The target was the ribonucleases P/MRP subunit Pop8-like domain-containing protein.

Target sequence: MQTTFLKAENFYFRLKVAPPTKNDLAIRKTIADALSQSFGQTSAATFLDILWTSEDGKECVIRVQRGDATKVAAALASWKELPRLSVSNESAFLPSILPTNGGL

Starting minibinder: QNPPPAFDMRGMPLEVMESIYEDAVELVETQSEAYLDAMEAMAPGSPAERRRARRQAERALREYQRQFLRNMERQIEQARREEQQ

Predicted starting complex, target first:
């Protein structure tokens, strides 16, 4: 087994937050609740760091493990309560989508 | 024309930007071969066809990584200049 797939790889999301929310615990709870709602209670324990919240509370940057990125993005997209967290940008350090364009 | 790949770090403290950049550099240095091995293993065709696909993917990956890291470097340089003003 290649040990390189066992290393924790970070993945970063830049999120818009509406209404503005500077409280890291509130943002963390919202993400945990979104994960629980979409994927079940055990998903609320998904590793999450909040690296930065803007001074106006309208944006933040979070870090997750790369293996969790799709789950987190889907949970936030499905979350319809306040505060709303929407992905404005994400770190794609390695492309997940190297094209197979013209695949016929 | 498509913009180059980028992660938007505008407004973050410099130390956060630098931490994200260092993680990106380390990931490029440590994970690129495993990524290409996986791409080759999933590619259709004969072993020779899969090796050709891997070489094409490697060229594309290196250009992607260069553009991505250069963009992050530009953002950090801009933030440093703004601190000096």
């Amino acid at each position: 087994m290649q040990t390189t797939f066992l290393k924790a790889e970070n993945f970063y999301f830049r999120l818009k937050v509406a209404p503005p929310t500077k409280n890291d615990l509130a943002i963390r709870k919202t993400i945990a609740d979104a994960l629980s709602q979409s994927f079940g209670q055990t998903s609320a324990a998904t590793f999450l760091d909040i690296l930065w919240t803007s001074e106006d509370g309208k944006e933040c940057v979070i870090r997750v493990q790369r293996g969790d990125a799709t789950k987190v993005a889907a949970a936030l997209a499905s979350w319809k309560e306040l505060p709303r967290l929407s992905v404005s940008n994400e770190s794609a350090f390695l492309p997940s989508i190297l094209p197979t364009n013209g695949g016929l | 024309q498509n913009p180059p790949p980028a992660f938007d770090m505008r407004g973050m403290p410099l130390e956060v930007m630098e931490s994200i950049y260092e993680d990106a550099v380390e990931l490029v240095e440590t994970q690129s071969e495993a990524y290409l091995d996986a791409m080759e293993a999933m590619a259709p065709g004969s072993p020779a066809e899969r090796r050709r696909a891997r070489r094409q993917a490697e060229r594309a990956l290196r250009e992607y990584q260069r553009q991505f890291l250069r963009n992050m470097e530009r953002q950090i340089e801009q933030a440093r200049r703004e601190e000096q003003q």

All structures, and all gains and losses in binding, were computed rather than measured.

With glutamate in place of binder Asp8 and asparagine in place of Gln65, predicted binding dropped sharply from that of the starting design. Loop residue Asp8 had packed against target Arg14 and Asn89 and formed a salt bridge with the arginine. The longer glutamate kept only the backbone hydrogen bonds, and the binder shifted. Position 65 merely grazed the target, making the loop change the likelier cause.

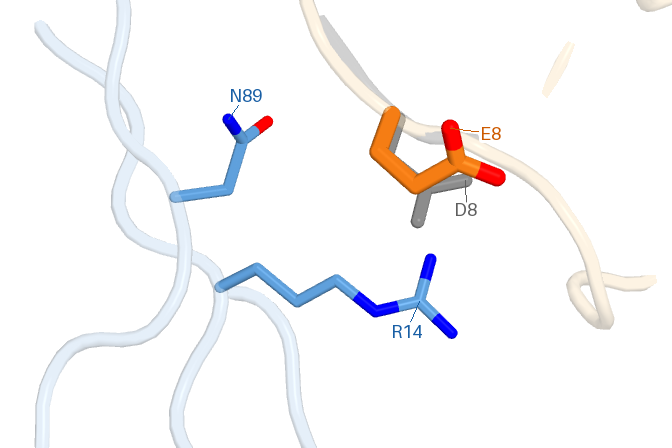
Glutamate (orange) in place of binder Asp8 (gray), with target Arg14 and Asn89 (blue). Dashes in these pictures mark polar contacts in a single prediction; the discussion ignores those that don't recur across predictions.

The mutant with aspartate in place of Gln31 and asparagine in place of Asp37 was predicted to bind more loosely than the starting design. Gln31, in helix 1, had rested against target Glu9. Aspartate made no stable contact, perhaps because like charges repelled. Position 37 had no lasting contact in either form.

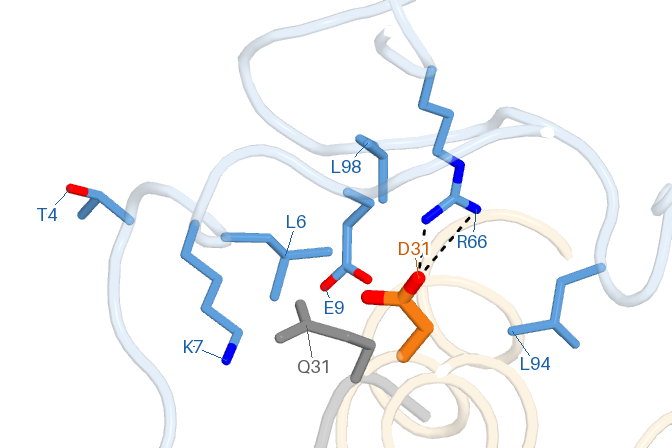
Aspartate in place of Gln31, with target residues including Lys7, Glu9 and Leu94.

For methionine in place of Ala6 and threonine in place of Ile20, the computed verdict was a severely impaired binder. Position 6 stayed peripheral, and Thr20 still met target Tyr12. However, binder Phe7 lost its packing against target Asn89 and Glu90, suggesting a disturbed loop.

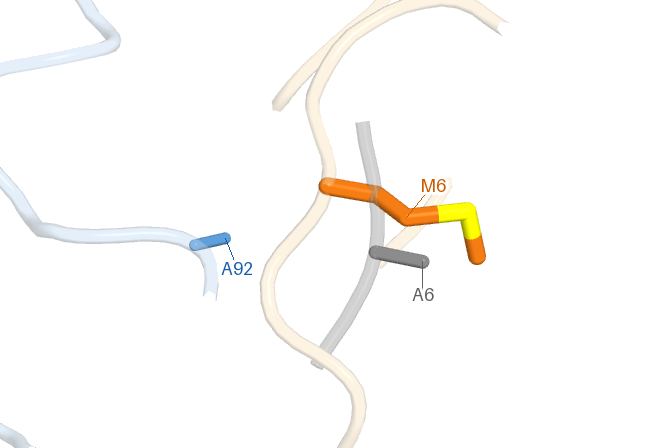
Methionine in place of Ala6, with target Ala92.

Threonine was put in place of Leu27 and tyrosine in place of Phe68, and a predicted enhancement followed, making this the running best. In helix 2, Tyr68 preserved the ring's packing against target Ala92 and Phe93 and added a hydrogen bond to the Ala92 backbone. Thr27 kept target Phe93 and Leu94 but released Glu9. The new bond plausibly helped, although neither mutation was tested alone.

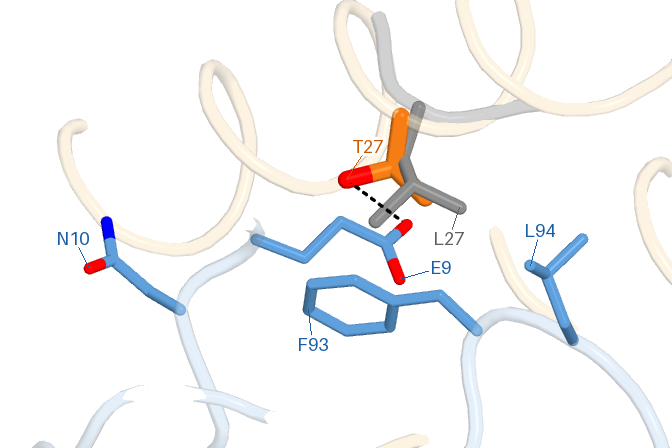
Threonine in place of Leu27, with target Glu9, Asn10, Phe93 and Leu94.

Valine in place of Ala24 and leucine in place of Tyr68 weakened modelled binding. Both positions still touched target Phe93, but leucine, with neither ring nor hydroxyl, gave up the packing and hydrogen bond at target Ala92, a probable source of the decline.

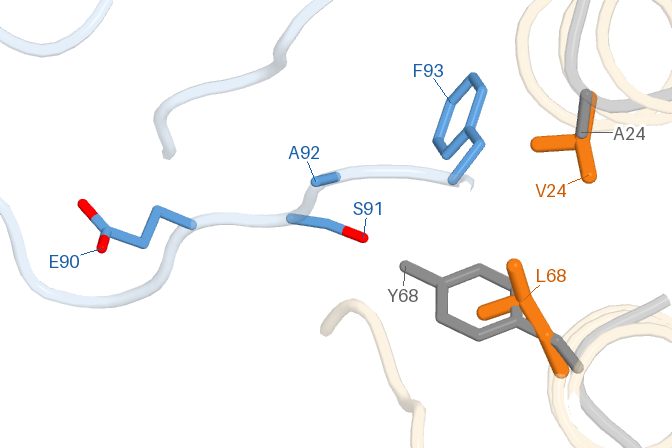
Leucine in place of Tyr68 and valine in place of Ala24, with target Glu90 to Phe93.

With alanine in place of Pro13 and valine in place of Tyr64, the predicted association was weaker than in the running best. Pro13 had lain against target Trp52, which alanine scarcely reached. Valine lost the tyrosine's hydrogen bond to the target Ala92 backbone and its packing with Ala92 and Pro95. The binder moved, possibly because two separate supports had shrunk.

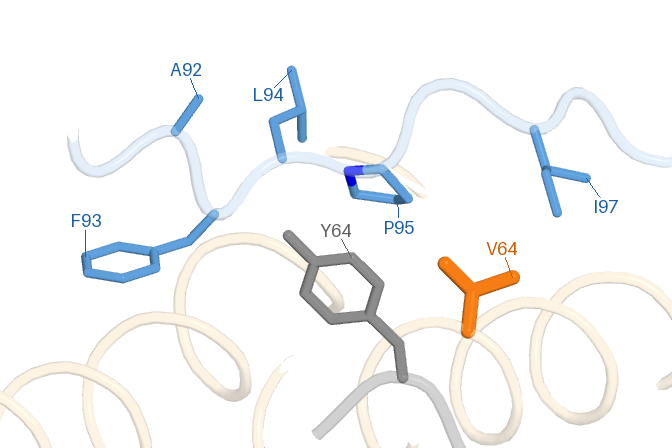
Valine in place of Tyr64, with target residues including Ala92 and Pro95.

Given alanine in place of Pro4 and asparagine in place of Gln65, computed binding rose, and both mutations were carried forward. The contacts did not explain the gain: position 4 remained unengaged, and position 65 still only brushed target Phe93 and Leu94. Acceptance of Asn65 here further implicated binder Glu8 in the first mutant.

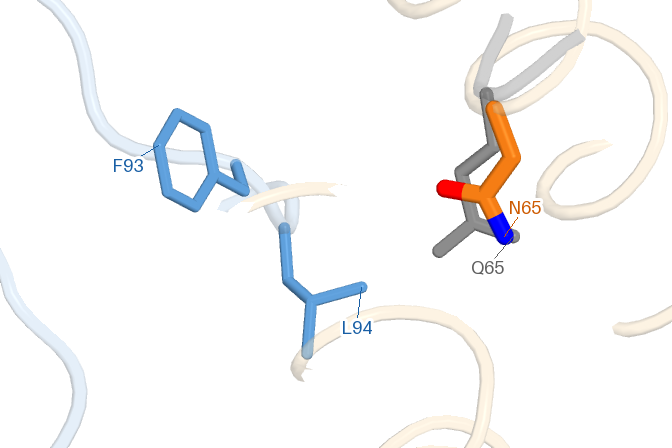
Asparagine in place of Gln65, with target Phe93 and Leu94.

The mutant carrying glutamine in place of Asp8 and methionine in place of Pro13 was expected to bind far more loosely. It could not be placed reliably on the target, so its contacts were unknown. Removing the charge that had paired with target Arg14, or the rigid proline beside target Trp52, may have unseated the loop.

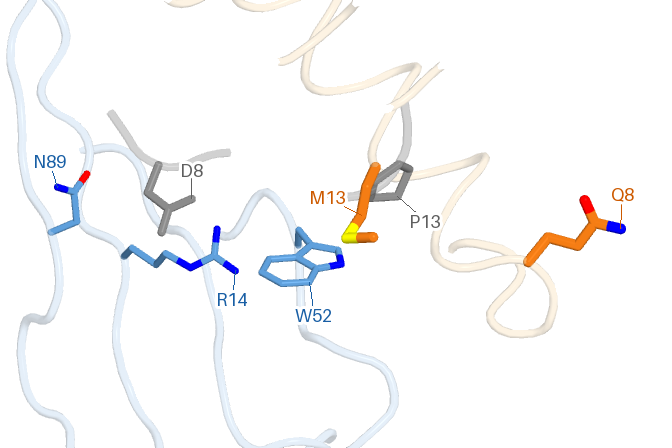
Glutamine in place of Asp8 and methionine in place of Pro13, overlaid on the earlier pose, with target Arg14, Trp52 and Asn89.

Asparagine in place of Ala6 and tryptophan in place of Met12 yielded a greatly impaired binder in the prediction, with no dependable binding geometry. The Ala6 backbone had hydrogen-bonded to target Asn89, while flexible Met12 had fitted against target Trp52 and Val61. A rigid indole may have been too bulky there.

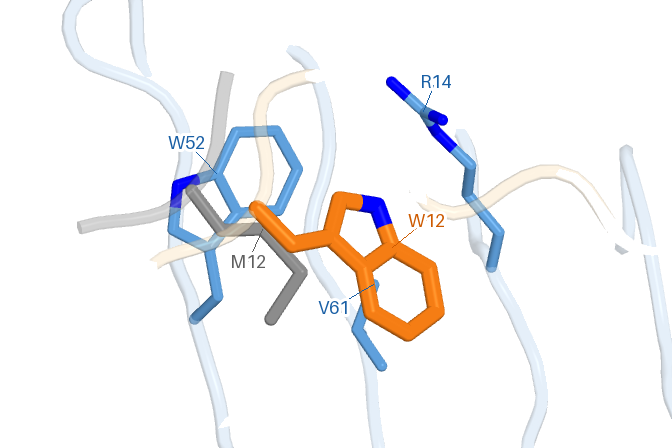
Tryptophan in place of Met12, with target Arg14, Trp52 and Val61.

The binder received leucine in place of Thr27 and arginine in place of Tyr35, and a large predicted impairment followed. Tyr35, in helix 1, had covered target Leu94, Pro95 and Ile97. Arginine formed hydrogen bonds to the backbone there but packed only against Leu94. The binder shifted and Leu27 made only glancing contacts, suggesting that polar bonds were a poor exchange for nonpolar coverage.

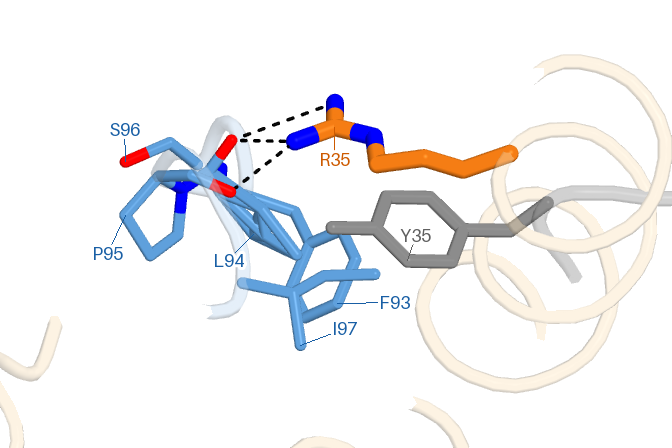
Arginine in place of Tyr35, with the earlier binder overlaid on the new pose and target Phe93 to Ile97.

Asparagine in place of Gln31 and tyrosine in place of Ala57 strengthened predicted binding, and both joined the running best. Gln31 had by then been lying against target Leu94. The shorter amide instead engaged the target's N-terminal segment, packing with Phe5 and Lys7 and hydrogen-bonding to Glu9 and the backbone of Leu6 and Lys7. Binder Asp23 gained a salt bridge to target Lys7, and binder Glu26 and Thr30 also met this segment. Tyr57 made no persistent contact, so Asn31 seemed the likelier contributor.

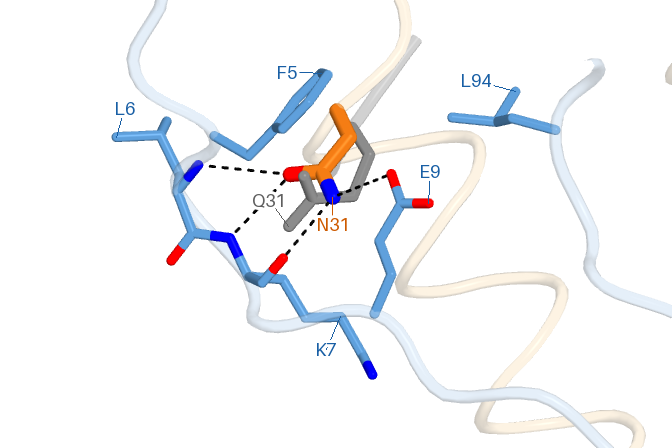
Asparagine in place of Gln31, with target Phe5, Leu6, Lys7, Glu9 and Leu94.

With glutamine in place of Tyr35 and leucine in place of Tyr64, the modelled association was much weaker than in the running best. Leu64 still met target Pro95, whereas Gln35 traded packing against target Pro95 and Ile97 for hydrogen bonds to their backbone. As with arginine, this suggested that the patch needed the ring's broad face.

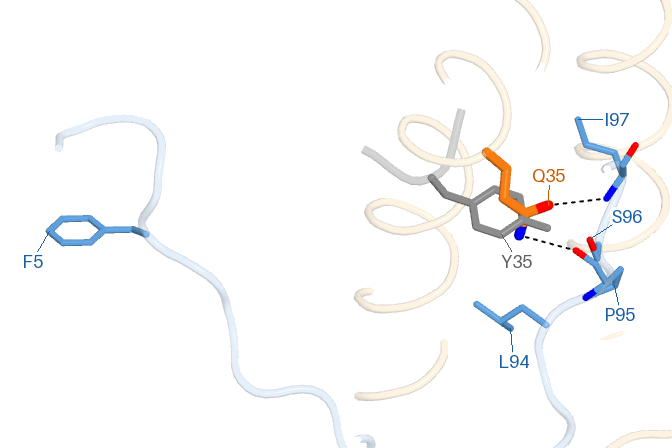
Glutamine in place of Tyr35, with target residues including Pro95, Ser96 and Ile97.

Given valine in place of Phe7 and threonine in place of Tyr35, predicted binding fell steeply. Phe7 had spanned target strand residues Tyr12 to Arg14, Val61 and Asn89 to Ser91. In a displaced binder, valine met target Ala92 and Phe93 instead, and Thr35 met target Leu98. The small branched side chains probably could not fill the sites the rings had left.

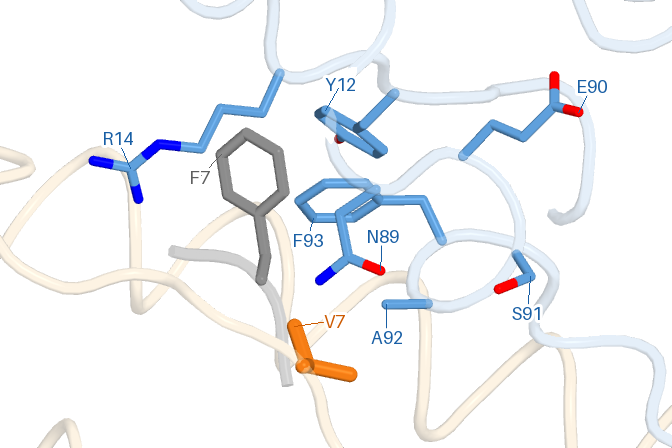
Valine in place of Phe7, with target Tyr12, Arg14 and Asn89 to Phe93.

The mutant with phenylalanine in place of Gly11 and lysine in place of Ala38 was computed to bind much more loosely, and no trustworthy complex emerged. Gly11 had skimmed target Trp52, and Ala38 had sat against target Thr3. The loop may have needed glycine's flexibility, or either site may have lacked room.

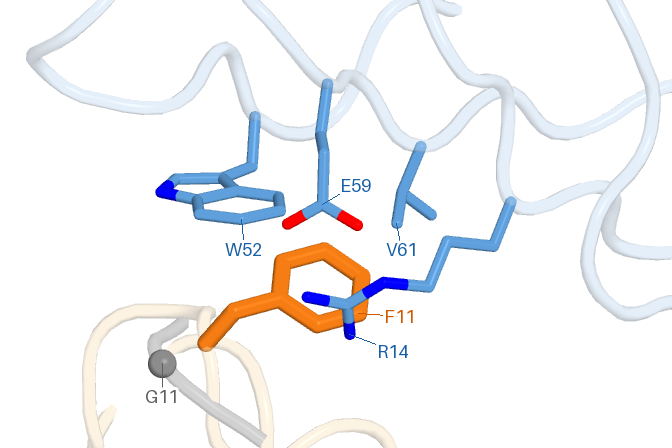
Phenylalanine in place of Gly11, overlaid on the earlier pose, with target Arg14, Trp52, Glu59 and Val61.

For tryptophan in place of Ile20 and valine in place of Asp23, the predicted verdict was a heavily impaired binder whose placement was uncertain. Ile20 had nestled among target Tyr12, Leu51 and Phe93, where tryptophan may have been too large. Valine could not reproduce the aspartate's salt bridge to target Lys7 or its hydrogen bonds to target Asn10 and Tyr12.

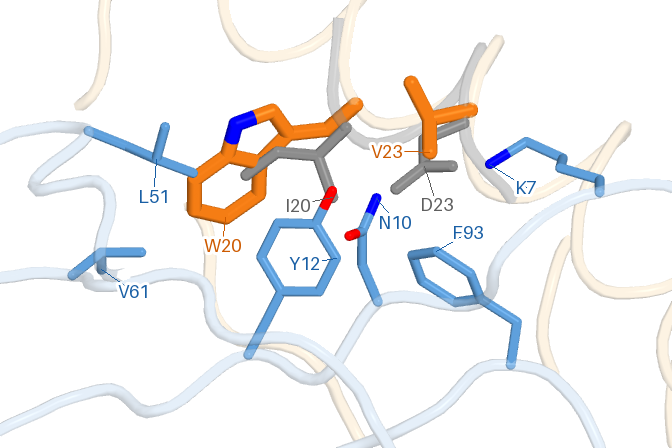
Tryptophan in place of Ile20 and valine in place of Asp23, overlaid on the earlier pose, with target residues including Lys7, Tyr12 and Leu51.

Leucine was put in place of Ala34 and tyrosine in place of Asn65, and a major loss of computed binding followed. Tyr65 gained packing with target Phe93 and Leu94 and a hydrogen bond to the Phe93 backbone. However, position 34 lost target Phe5, and binder Thr30 lost target Leu6. Loosening the target's N-terminal segment may have outweighed the new contacts.

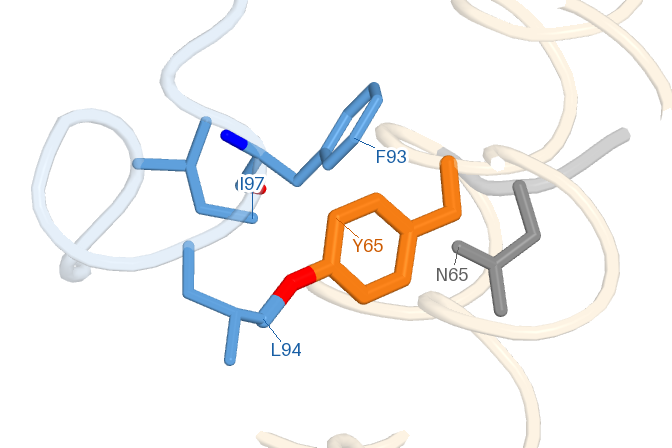
Tyrosine in place of Asn65, with target Phe93, Leu94 and Ile97.

Alanine in place of Asn31 and phenylalanine in place of Tyr64 greatly weakened predicted binding. Phe64 retained target Pro95, but Ala31 kept none of the amide's contacts, and binder Asp23 and Glu26 both released target Lys7. This supported the inference that Asn31 held the target's N-terminal segment against helix 1.

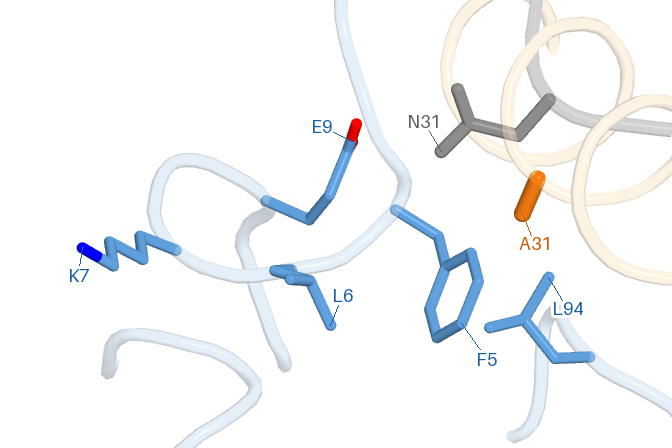
Alanine in place of Asn31, with target Phe5, Leu6, Lys7, Glu9 and Leu94.

With methionine in place of Asp23 and glutamine in place of Ala34, the expected association was far weaker than in the running best. Met23 leaned on target Tyr12 without the aspartate's salt bridge or hydrogen bonds, Gln34 lost target Phe5, and the binder shifted. Both the missing charge and the added bulk could have contributed.

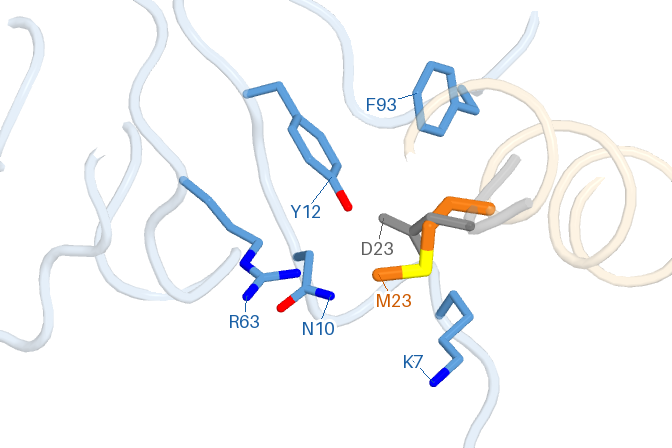
Methionine in place of Asp23, with target residues including Lys7, Asn10 and Tyr12.

The best design overall carried Ala4, Thr27, Asn31, Tyr57, Asn65 and Tyr68, and was predicted to bind far better than the starting design.

Final sequence: QNPAPAFDMRGMPLEVMESIYEDAVETVETNSEAYLDAMEAMAPGSPAERRRARRQYERALREYNRQYLRNMERQIEQARREEQQ

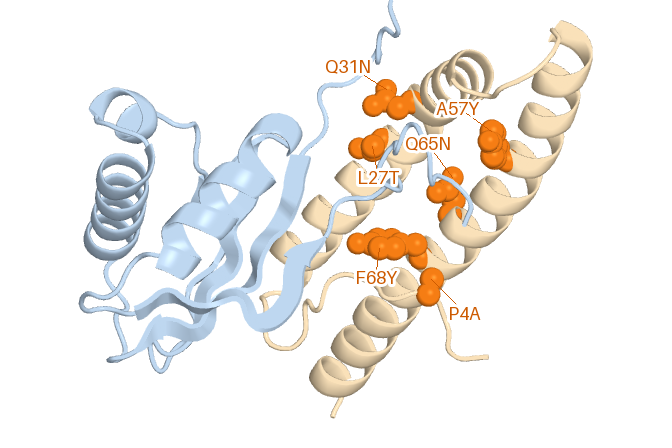
The final complex, with the target pale blue, the binder pale orange and side chains that differ from the start as orange spheres.

In the binder's loop, the predictions favored a large aromatic residue at position 7 across the target's strands, aspartate at 8 against target Arg14, and methionine and proline at 12 and 13 beside target Trp52. Along helix 1, they favored a medium-sized hydrophobic residue at 20, aspartate at 23 for target Lys7, Asn10 and Tyr12, threonine at 27, and a short neutral amide at 31 for the target's N-terminal segment. Tyrosines at 35, 64 and 68 suited the target stretch from Ser91 to Ile97, supplying ring packing and, at 35 and 68, hydrogen bonds.

The predictions disfavored lengthening or neutralizing Asp8, making position 23 nonpolar, placing an acid or alanine at 31, replacing the interface rings with nonaromatic side chains, and adding bulk at 6, 11, 12, 20, 34 or 38. Because the mutations came in pairs, each preference for a single position remained an inference.